Engineer: The target is a plasmid stabilization system protein, whose residues carry no prefix: MVTVAYHPHFEKTIRKISDARVREHVKQQIIKVIENPSTGKPMRYCRKQTREVYIPPFRLSYWYDKRQDTIVFLALYHKDEQ

The starting antibody Fv, numbered sequentially along its heavy (H:) and light (L:) chains, is: VH: QVQLVQSGAEVKKPGSSVKVSCKASGGSVYTTINSWVRQAPGQGLEWMGWILLMLDWTNYAQKFQGRVIITADESSNTAYMELNSLKSEDTAVYYCAKPDSFEGGLILMGVPLPLDIWGQGTMVTVSS VL: DIVLTQTPLSLPVSLGDQASISCRSSQSLVRSSGNNDLHWYLQKPGQSPKLLIYKASNRASGVPDRFSGSGSGTDFTLKISRVEAEDLGVYFCSQTFSYDYYTFGAGTKLELK

Predicted starting complex, target first:
Amino acid sequence: MVTVAYHPHFEKTIRKISDARVREHVKQQIIKVIENPSTGKPMRYCRKQTREVYIPPFRLSYWYDKRQDTIVFLALYHKDEQ
Amino acid sequence: QVQLVQSGAEVKKPGSSVKVSCKASGGSVYTTINSWVRQAPGQGLEWMGWILLMLDWTNYAQKFQGRVIITADESSNTAYMELNSLKSEDTAVYYCAKPDSFEGGLILMGVPLPLDIWGQGTMVTVSS
Amino acid sequence: DIVLTQTPLSLPVSLGDQASISCRSSQSLVRSSGNNDLHWYLQKPGQSPKLLIYKASNRASGVPDRFSGSGSGTDFTLKISRVEAEDLGVYFCSQTFSYDYYTFGAGTKLELK
């Protein structure tokens, strides 16, 4: 079981999703990550311990450190805005 | 500092319902879990459930499943607990409680953290 | 389900005594971080519960150092080095190892002889 945190900006990003079905899907994927933090793909380059889940058209970025037993939700962004 | 202020005491008849409110100040009902715990006279603490409003995510203790409804209203920054089909054994003090909600520039969702901030309690008496 | 068993259920003391309260969990509460998700609360007469010790051994803000917590895995202890009148009340252990529910021990009433 992990400690769950996020940046204050992250909540506002969830609110900005205009399509209710997409918003609900995003919320369910966040819950799945909380329940199994290893679900997201590890970032290969210099973003150590950062993982992503693709939730079309978005990517959910989070930091996970098993040793600290902690998830930090970092960003939800459109895949074309990297 | 976060403070939780609950609605006043209630006297109810068996078979009715009660809805207790819990207004937060200095913290958010939306981003961190809001938990409910009750205590019958002379008894221990009994967790009832929590809500994380940001994710529309609720969990209820099995004992109360089907009778308890926990909700929250972001605009009033208030959480609510409704207990239906009241029985005399539901006579208790009902507390709202929250974990610490902020650390190092981050918001803590509170799952799974100890309950650090408690409301003053609401006595609900169920008698015929 | 995780069951917490407290002993004793009643602990009569004189002011100035040491006090020791046990909490035993039906399963291990150790996380991969090494932290134990076992916490202690004090409820004074007529008051809401107050967090005393979190993650087995860390004192919450404002808690006097006469309170100490110890233990790991399934066996946990809360100690009070010198009981004062303000320490009287009911002590509860609680676990947060399960993300989807909280569990409390039955309580230990610390009371004057």
């Amino acid at each position: 079981m992990v400690t769950v945190a996020y940046h204050p900006h992250f909540e506002k990003t969830i609110r900005k999703i205009s399509d209710a079905r997409v918003r609900e899907h995003v919320k369910q994927q966040i819950i799945k990550v909380i329940e199994n933090p290893s679900t997201g793909k590890p970032m290969r380059y210099c973003r150590k311990q950062t993982r992503e889940v693709y939730i079309p058209p978005f990517r959910l970025s989070y930091w996970y450190d098993k040793r600290q037993d902690t998830i930090v939700f970092l960003a939800l962004y459109h895949k074309d805005e990297q | 500092q976060v403070q939780l202020v609950q609605s006043g005491a209630e006297v109810k008849k068996p078979g009715s319902s009660v809805k207790v409110s819990c207004k937060a100040s200095g913290g958010s009902v939306y981003t961190t879990i809001n938990s409910w715990v009750r205590q019958a006279p002379g008894q221990g603490l009994e967790w009832m459930g929590w809500i994380l409003l940001m994710l529309d995510w609720t969990n209820y203790a099995q004992k109360f499943q089907g009778r308890v409804i926990i909700t929250a209203d972001e605009s009033s920054n208030t959480a609510y607990m409704e207990l239906n089909s009241l029985k005399s054994e539901d006579t208790a003090v009902y507390y709202c409680a929250k974990p610490d909600s902020f650390e190092g520039g981050l918001i803590l969702m509170g799952v799974p953290l100890p309950l650090d901030i408690w409301g003053q309690g609401t006595m609900v008496t169920v008698s015929s | 389900d995780i069951v917490l068993t407290q002993t004793p259920l009643s602990l009569p003391v004189s002011l100035g005594d040491q006090a020791s309260i046990s909490c035993r969990s039906s399963q291990s509460l150790v996380r991969s971080s090494g932290n134990n998700d076992l916490h202690w609360y004090l409820q004074k007469p007529g008051q809401s519960p107050k967090l005393l010790i979190y993650k087995a051994s860390n004192r919450a803000s404002g808690v006097p150092d006469r309170f100490s917590g110890s233990g790991s895995g399934t066996d946990f202890t809360l100690k009070i080095s010198r009981v004062e009148a303000e320490d009287l009340g009911v002590y509860f252990c609680s676990q947060t190892f399960s993300y989807d529910y909280y569990t409390f021990g039955a309580g230990t009433k610390l009371e004057l002889k």

Analyst: Every structure and effect here is a computed prediction, not a measurement.

Engineer: Does the design with H:Thr31 to Ser and H:Pro112 to Asn bind less or more avidly than the starting antibody?

Analyst: More avidly, by prediction, so it becomes the template. H:Ser31 keeps threonine's backbone hydrogen bond to target Tyr6 and adds a hydrogen bond to Glu11. In CDR-H3, H:Asn112 rests against Met1, which proline only grazes. Either substitution could account for the gain.

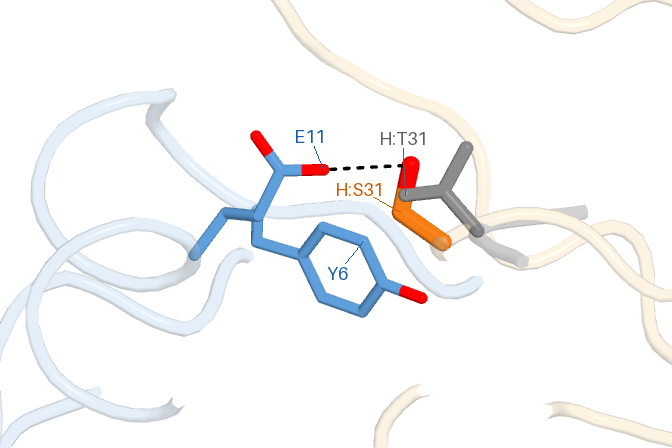
H:Thr31 to Ser beside Tyr6 and Glu11, with the old side chain gray, the new one orange and target residues blue. In every panel, a dashed line is a polar contact in that particular model; some don't hold up in repeat predictions, and the text doesn't count them.

Engineer: Do H:Leu108 to Tyr and L:Phe97 to Tyr improve binding?

Analyst: No, predicted binding is on a par, and the template stays. H:Tyr108 lies against Thr3 and Ala5, where leucine has little contact, while L:Tyr97 just brushes Met1. Elsewhere H:Ser31 fits less closely against Tyr6 and Glu11, which may offset the added contact.

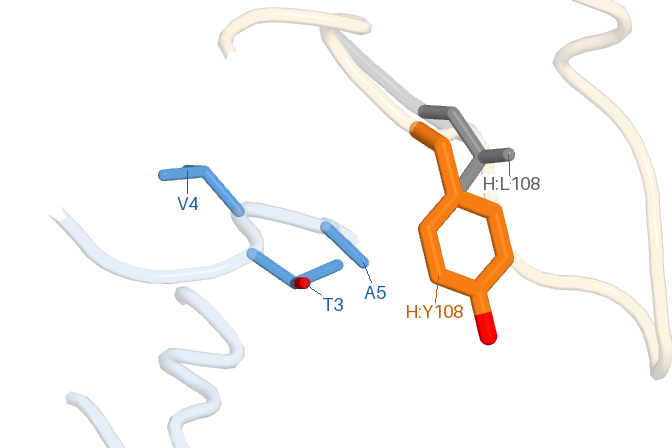
H:Leu108 to Tyr with Thr3, Val4 and Ala5.

Engineer: Is the design with H:Leu106 to Arg and L:Arg31 to Pro worth pursuing?

Analyst: Not for binding, which is predicted to be unchanged. H:Arg106 covers Ala5 and Val72 as leucine does, plausibly using the hydrocarbon part of its side chain. L:Pro31 gives up arginine's contact with Asp69 and most of that with Met1, at no evident net cost.

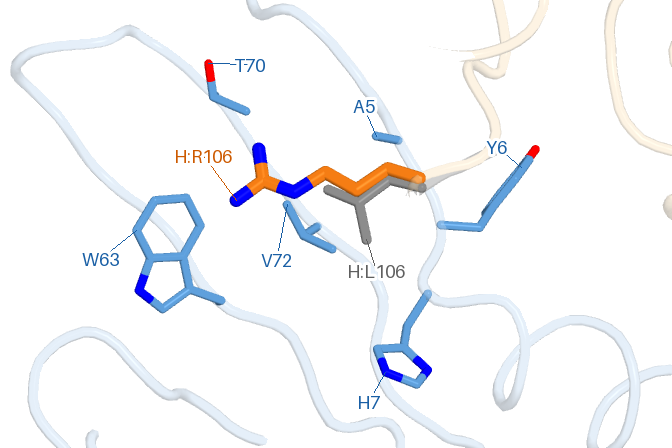
H:Leu106 to Arg near Ala5, His7 and Val72.

Engineer: With H:Asn112 to Pro and L:Tyr99 to Arg, is binding less or more avid?

Analyst: Far less avid in the prediction. Restoring proline loosens the contact with Met1. L:Arg99 still meets Glu35, but loses tyrosine's hydrogen bond and forms no salt bridge, so opposite charges alone do not ensure a pairing. The two substitutions' shares of the loss cannot be separated.

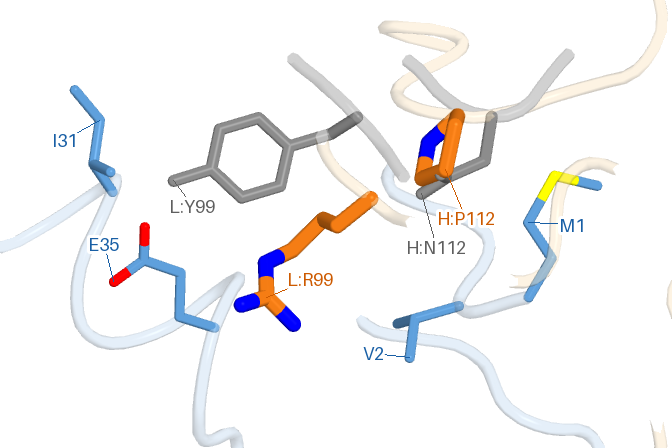
L:Tyr99 to Arg and H:Asn112 to Pro near Met1 and Glu35.

Engineer: Does binding improve with H:Leu108 to Tyr and L:Asn36 to Ser?

Analyst: No, modelled binding is about level. H:Tyr108 again reaches Thr3 and Ala5, and neither residue at L:36 holds a steady contact with the target. With the same result alongside two different substitutions, the ring at H:108 seems tolerated but unrewarded.

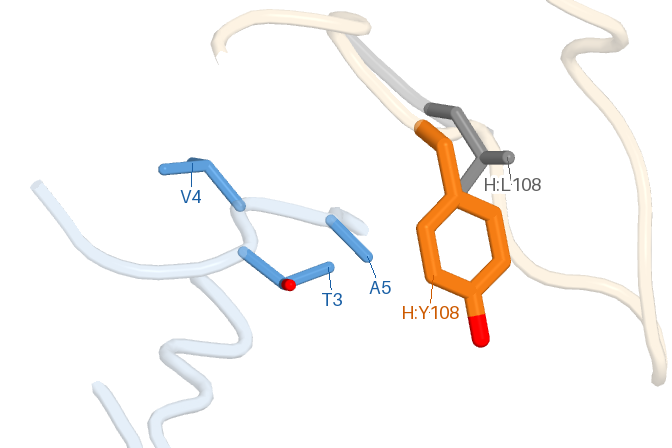
H:Leu108 to Tyr beside Thr3, Val4 and Ala5.

Engineer: Are H:Tyr30 to Ser and H:Ser31 to Ala worth pursuing?

Analyst: Not for binding; the prediction hardly moves. H:Ser30 loses the ring's contacts with Glu11 and Arg15, and H:Ala31 has no hydroxyl to offer Glu11. The backbone hydrogen bond to Tyr6 survives, which suggests these CDR-H1 side chains are dispensable while the main chain holds.

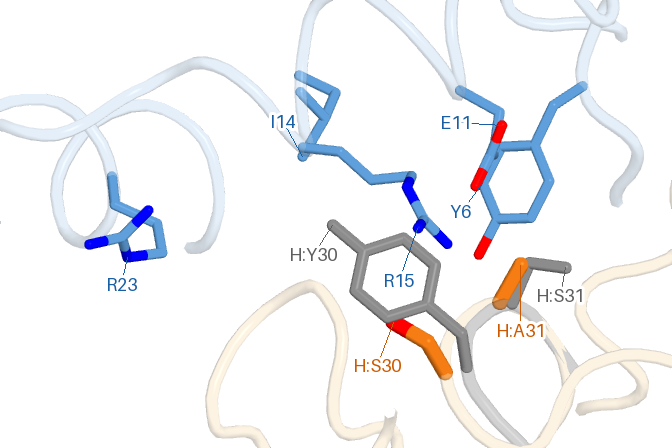
H:Tyr30 to Ser and H:Ser31 to Ala near Tyr6, Glu11 and Arg15.

Engineer: Do H:Met54 to Tyr and L:Phe97 to Ile make binding less or more avid?

Analyst: Less avid, as computed. In CDR-H2, H:Tyr54 meets the same Tyr6, Glu11 and Ile14 as methionine, and L:Ile97 only skims Met1. H:Ser31 and H:Ile107 both lose contact with Glu11. A rigid ring may fit less well than flexible methionine, but the contacts give no clear cause.

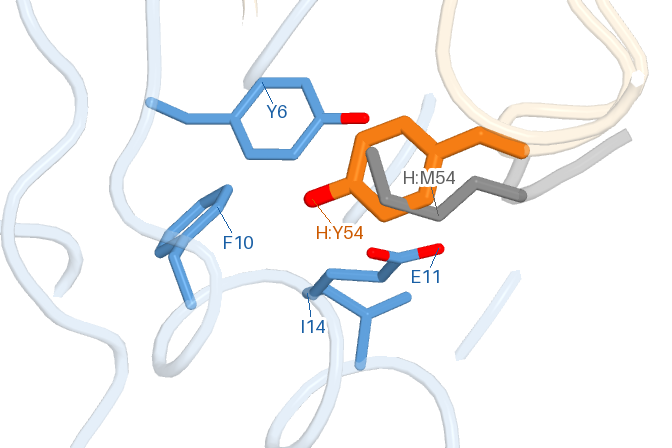
H:Met54 to Tyr among Tyr6, Phe10, Glu11 and Ile14.

Engineer: Is binding improved by H:Leu52 to Met and H:Met109 to Trp?

Analyst: No, predicted binding declines. H:52 stays at the fringe of Tyr6. H:Trp109 keeps the main-chain hydrogen bond with Val4 and reaches Phe10, Ile30 and Phe73, but leaves Ile34, while H:Leu106 slips off Ala5. The bulky indole may displace its neighbours in this hydrophobic patch, though it is not tested alone.

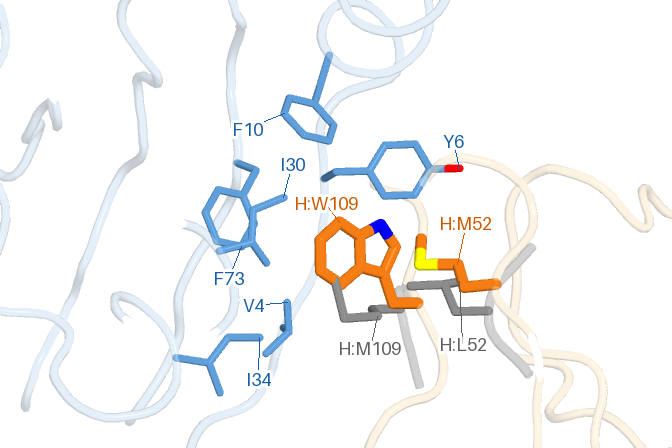
H:Met109 to Trp and H:Leu52 to Met with Val4, Tyr6, Phe10, Ile30, Ile34 and Phe73.

Engineer: Is a design carrying H:Leu55 to Tyr and L:Ser32 to Gly worth pursuing?

Analyst: No, it is expected to bind worse. H:Tyr55 adds Ile14 to leucine's contacts with Lys27 and Ile30, but H:Trp57 loses Ile34 and H:Val111 loses Val4. L:32 is peripheral before and after. The larger ring may shift the antibody along the helix, or glycine may loosen CDR-L1.

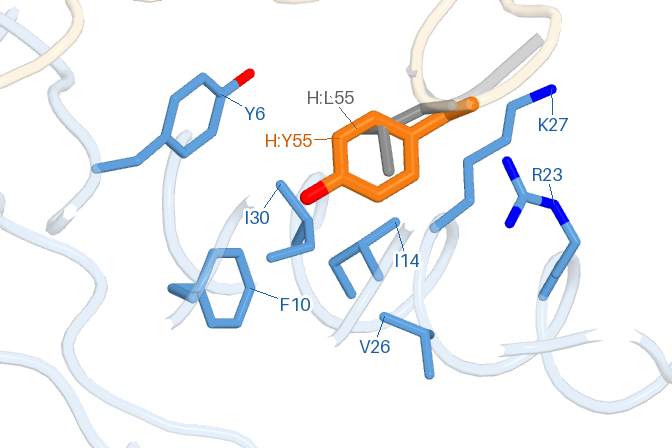
H:Leu55 to Tyr near Ile14, Lys27 and Ile30.

Engineer: With H:Leu106 to Tyr and H:Val111 to Leu, is binding less or more avid?

Analyst: About equally avid in the model. H:Tyr106 keeps Val72 and trades Ala5 for Tyr6 and His7. H:Leu111 only brushes Val4 and Ile34, whereas valine sits firmly against Val4. The contacts seem to be redistributed without being strengthened.

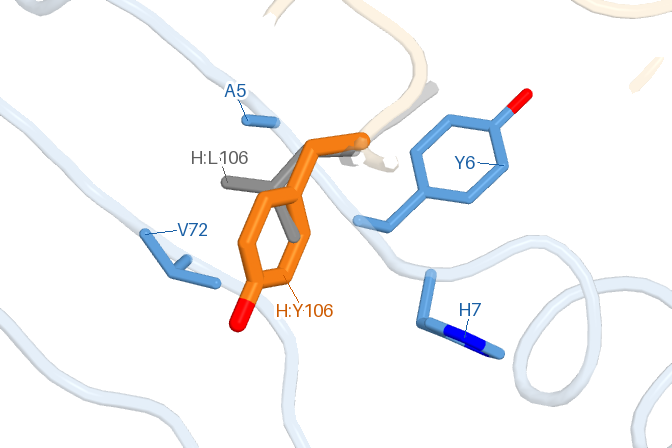
H:Leu106 to Tyr with Ala5, Tyr6, His7 and Val72.

Engineer: Do H:Tyr30 to Asn and H:Val111 to Phe improve binding?

Analyst: Yes, predicted binding improves, and this becomes the template. H:Asn30 replaces the ring's contacts with Glu11 and Arg15 with a hydrogen bond to Glu11, a natural partner for its amide. H:Phe111 spans Val4 and Ile34, where valine reaches only Val4. Both are plausible contributors, and neither is isolated.

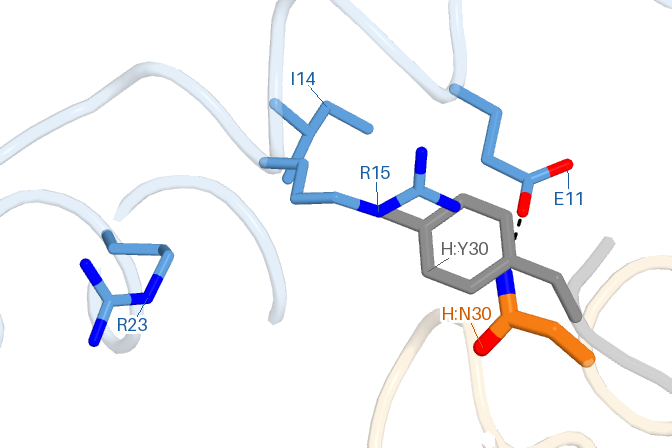
H:Tyr30 to Asn near Glu11 and Arg15.

Engineer: Are H:Met109 to Tyr and H:Phe111 to Leu worth pursuing?

Analyst: No, the design is predicted to bind far worse. H:Tyr109 retains methionine's partners, Val4, Tyr6, Ile34 and Phe73, but H:Leu111 lets go of Ile34, and H:Ser31 loses its hydrogen bonds to Tyr6 and Glu11. Both designs with an aromatic at H:109 fare poorly, suggesting a tight site, though shrinking H:111 may share the blame.

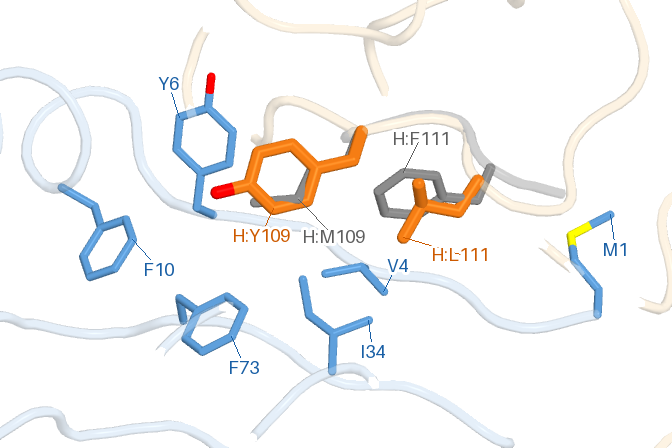
H:Met109 to Tyr and H:Phe111 to Leu with Val4, Tyr6, Ile34 and Phe73.

Engineer: Do L:Arg31 to Glu and L:Ser32 to His give less or more avid binding?

Analyst: About equally avid, by prediction. L:Glu31 loses arginine's bonds to Met1 and Asp69 and puts a like charge near Asp69. L:His32 exchanges serine's hydrogen bonds with the Lys66 and Arg67 backbone for a backbone hydrogen bond with Asp69. Tolerance of a charge reversal suggests this edge contributes little, unless the histidine compensates.

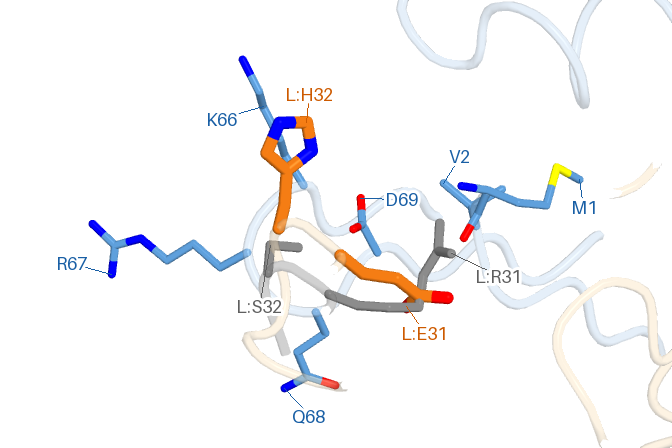
L:Arg31 to Glu and L:Ser32 to His near Met1, Lys66, Arg67 and Asp69.

Engineer: Does binding improve with H:Leu106 to Tyr and L:Tyr99 to Met?

Analyst: No, computed binding is on a par. H:Tyr106 again leaves Ala5 and lies against Tyr6, His7 and Val72. L:Met99 keeps the contact with Met1 but drops the hydrogen bond to Glu35, so that bond appears inessential.

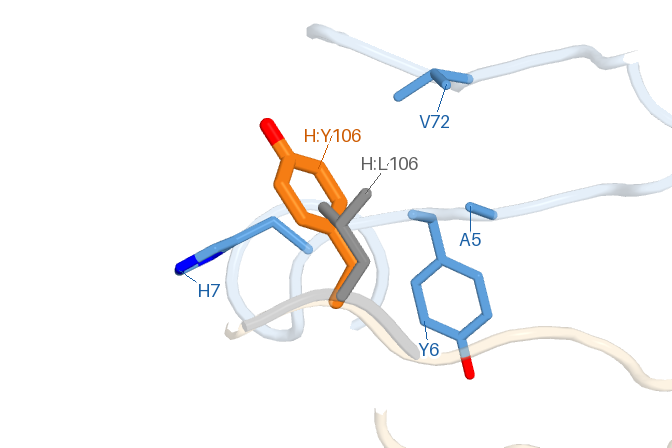
H:Leu106 to Tyr beside Ala5, Tyr6, His7 and Val72.

Engineer: Is the design with H:Phe111 to Met and L:Tyr99 to Lys worth pursuing?

Analyst: Yes, it is predicted to bind better and becomes the template. H:Met111 holds Val4 and Ile34 and also reaches Met1, perhaps through its flexibility. L:Lys99 stays against Met1, losing the Glu35 hydrogen bond without gaining a salt bridge. H:Trp57 and the L:Phe97 backbone also engage Met1, so a closer fit around the target's N-terminus may explain the pair's gain.

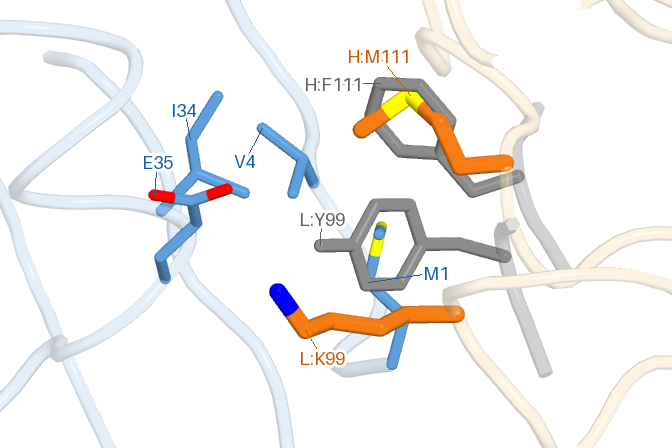
H:Phe111 to Met and L:Tyr99 to Lys with Met1, Val4, Ile34 and Glu35.

Engineer: Which design is best overall?

Analyst: That last one, with H:Asn30, H:Ser31, H:Met111, H:Asn112 and L:Lys99. It has a confidently modelled interface and is predicted to bind far better than the starting antibody: VH: QVQLVQSGAEVKKPGSSVKVSCKASGGSVNSTINSWVRQAPGQGLEWMGWILLMLDWTNYAQKFQGRVIITADESSNTAYMELNSLKSEDTAVYYCAKPDSFEGGLILMGMNLPLDIWGQGTMVTVSS VL: DIVLTQTPLSLPVSLGDQASISCRSSQSLVRSSGNNDLHWYLQKPGQSPKLLIYKASNRASGVPDRFSGSGSGTDFTLKISRVEAEDLGVYFCSQTFSKDYYTFGAGTKLELK

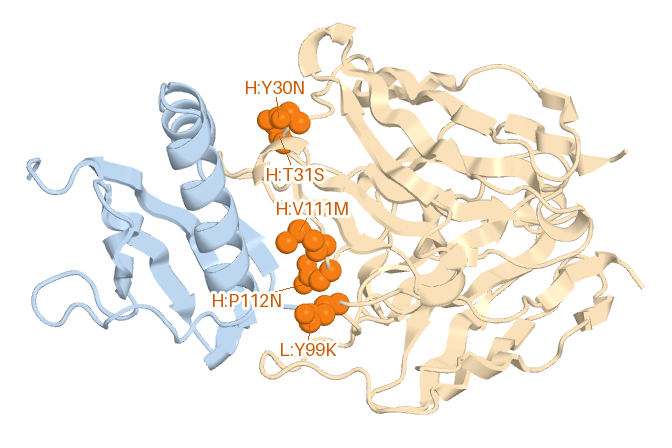
The final complex, with the target pale blue, the antibody pale orange and the changed side chains as orange spheres.

Engineer: What does this target want from a binder?

Analyst: The predictions favor a heavy chain that follows the target's N-terminal strand, with backbone hydrogen bonds from H:Met109 to Val4 and from H:Ile107 and H:Ser31 to Tyr6. They favor flexible hydrophobic side chains at H:109 and H:111, covering Val4 and Ile34, with H:Met54, H:Leu55 and H:Trp57 against the helices.

Small polar residues at H:30 and H:31 suit Glu11, though its hydrogen bonds appear optional. H:Asn112 and L:Lys99 help surround Met1. H:106, H:108 and L:31 tolerate variety without predicted gain.

The predictions argue against aromatics at H:109, more tentatively against tyrosine at H:54 or H:55, and against combining H:Pro112 with L:Arg99. All substitutions come in pairs, so these individual preferences remain inferences.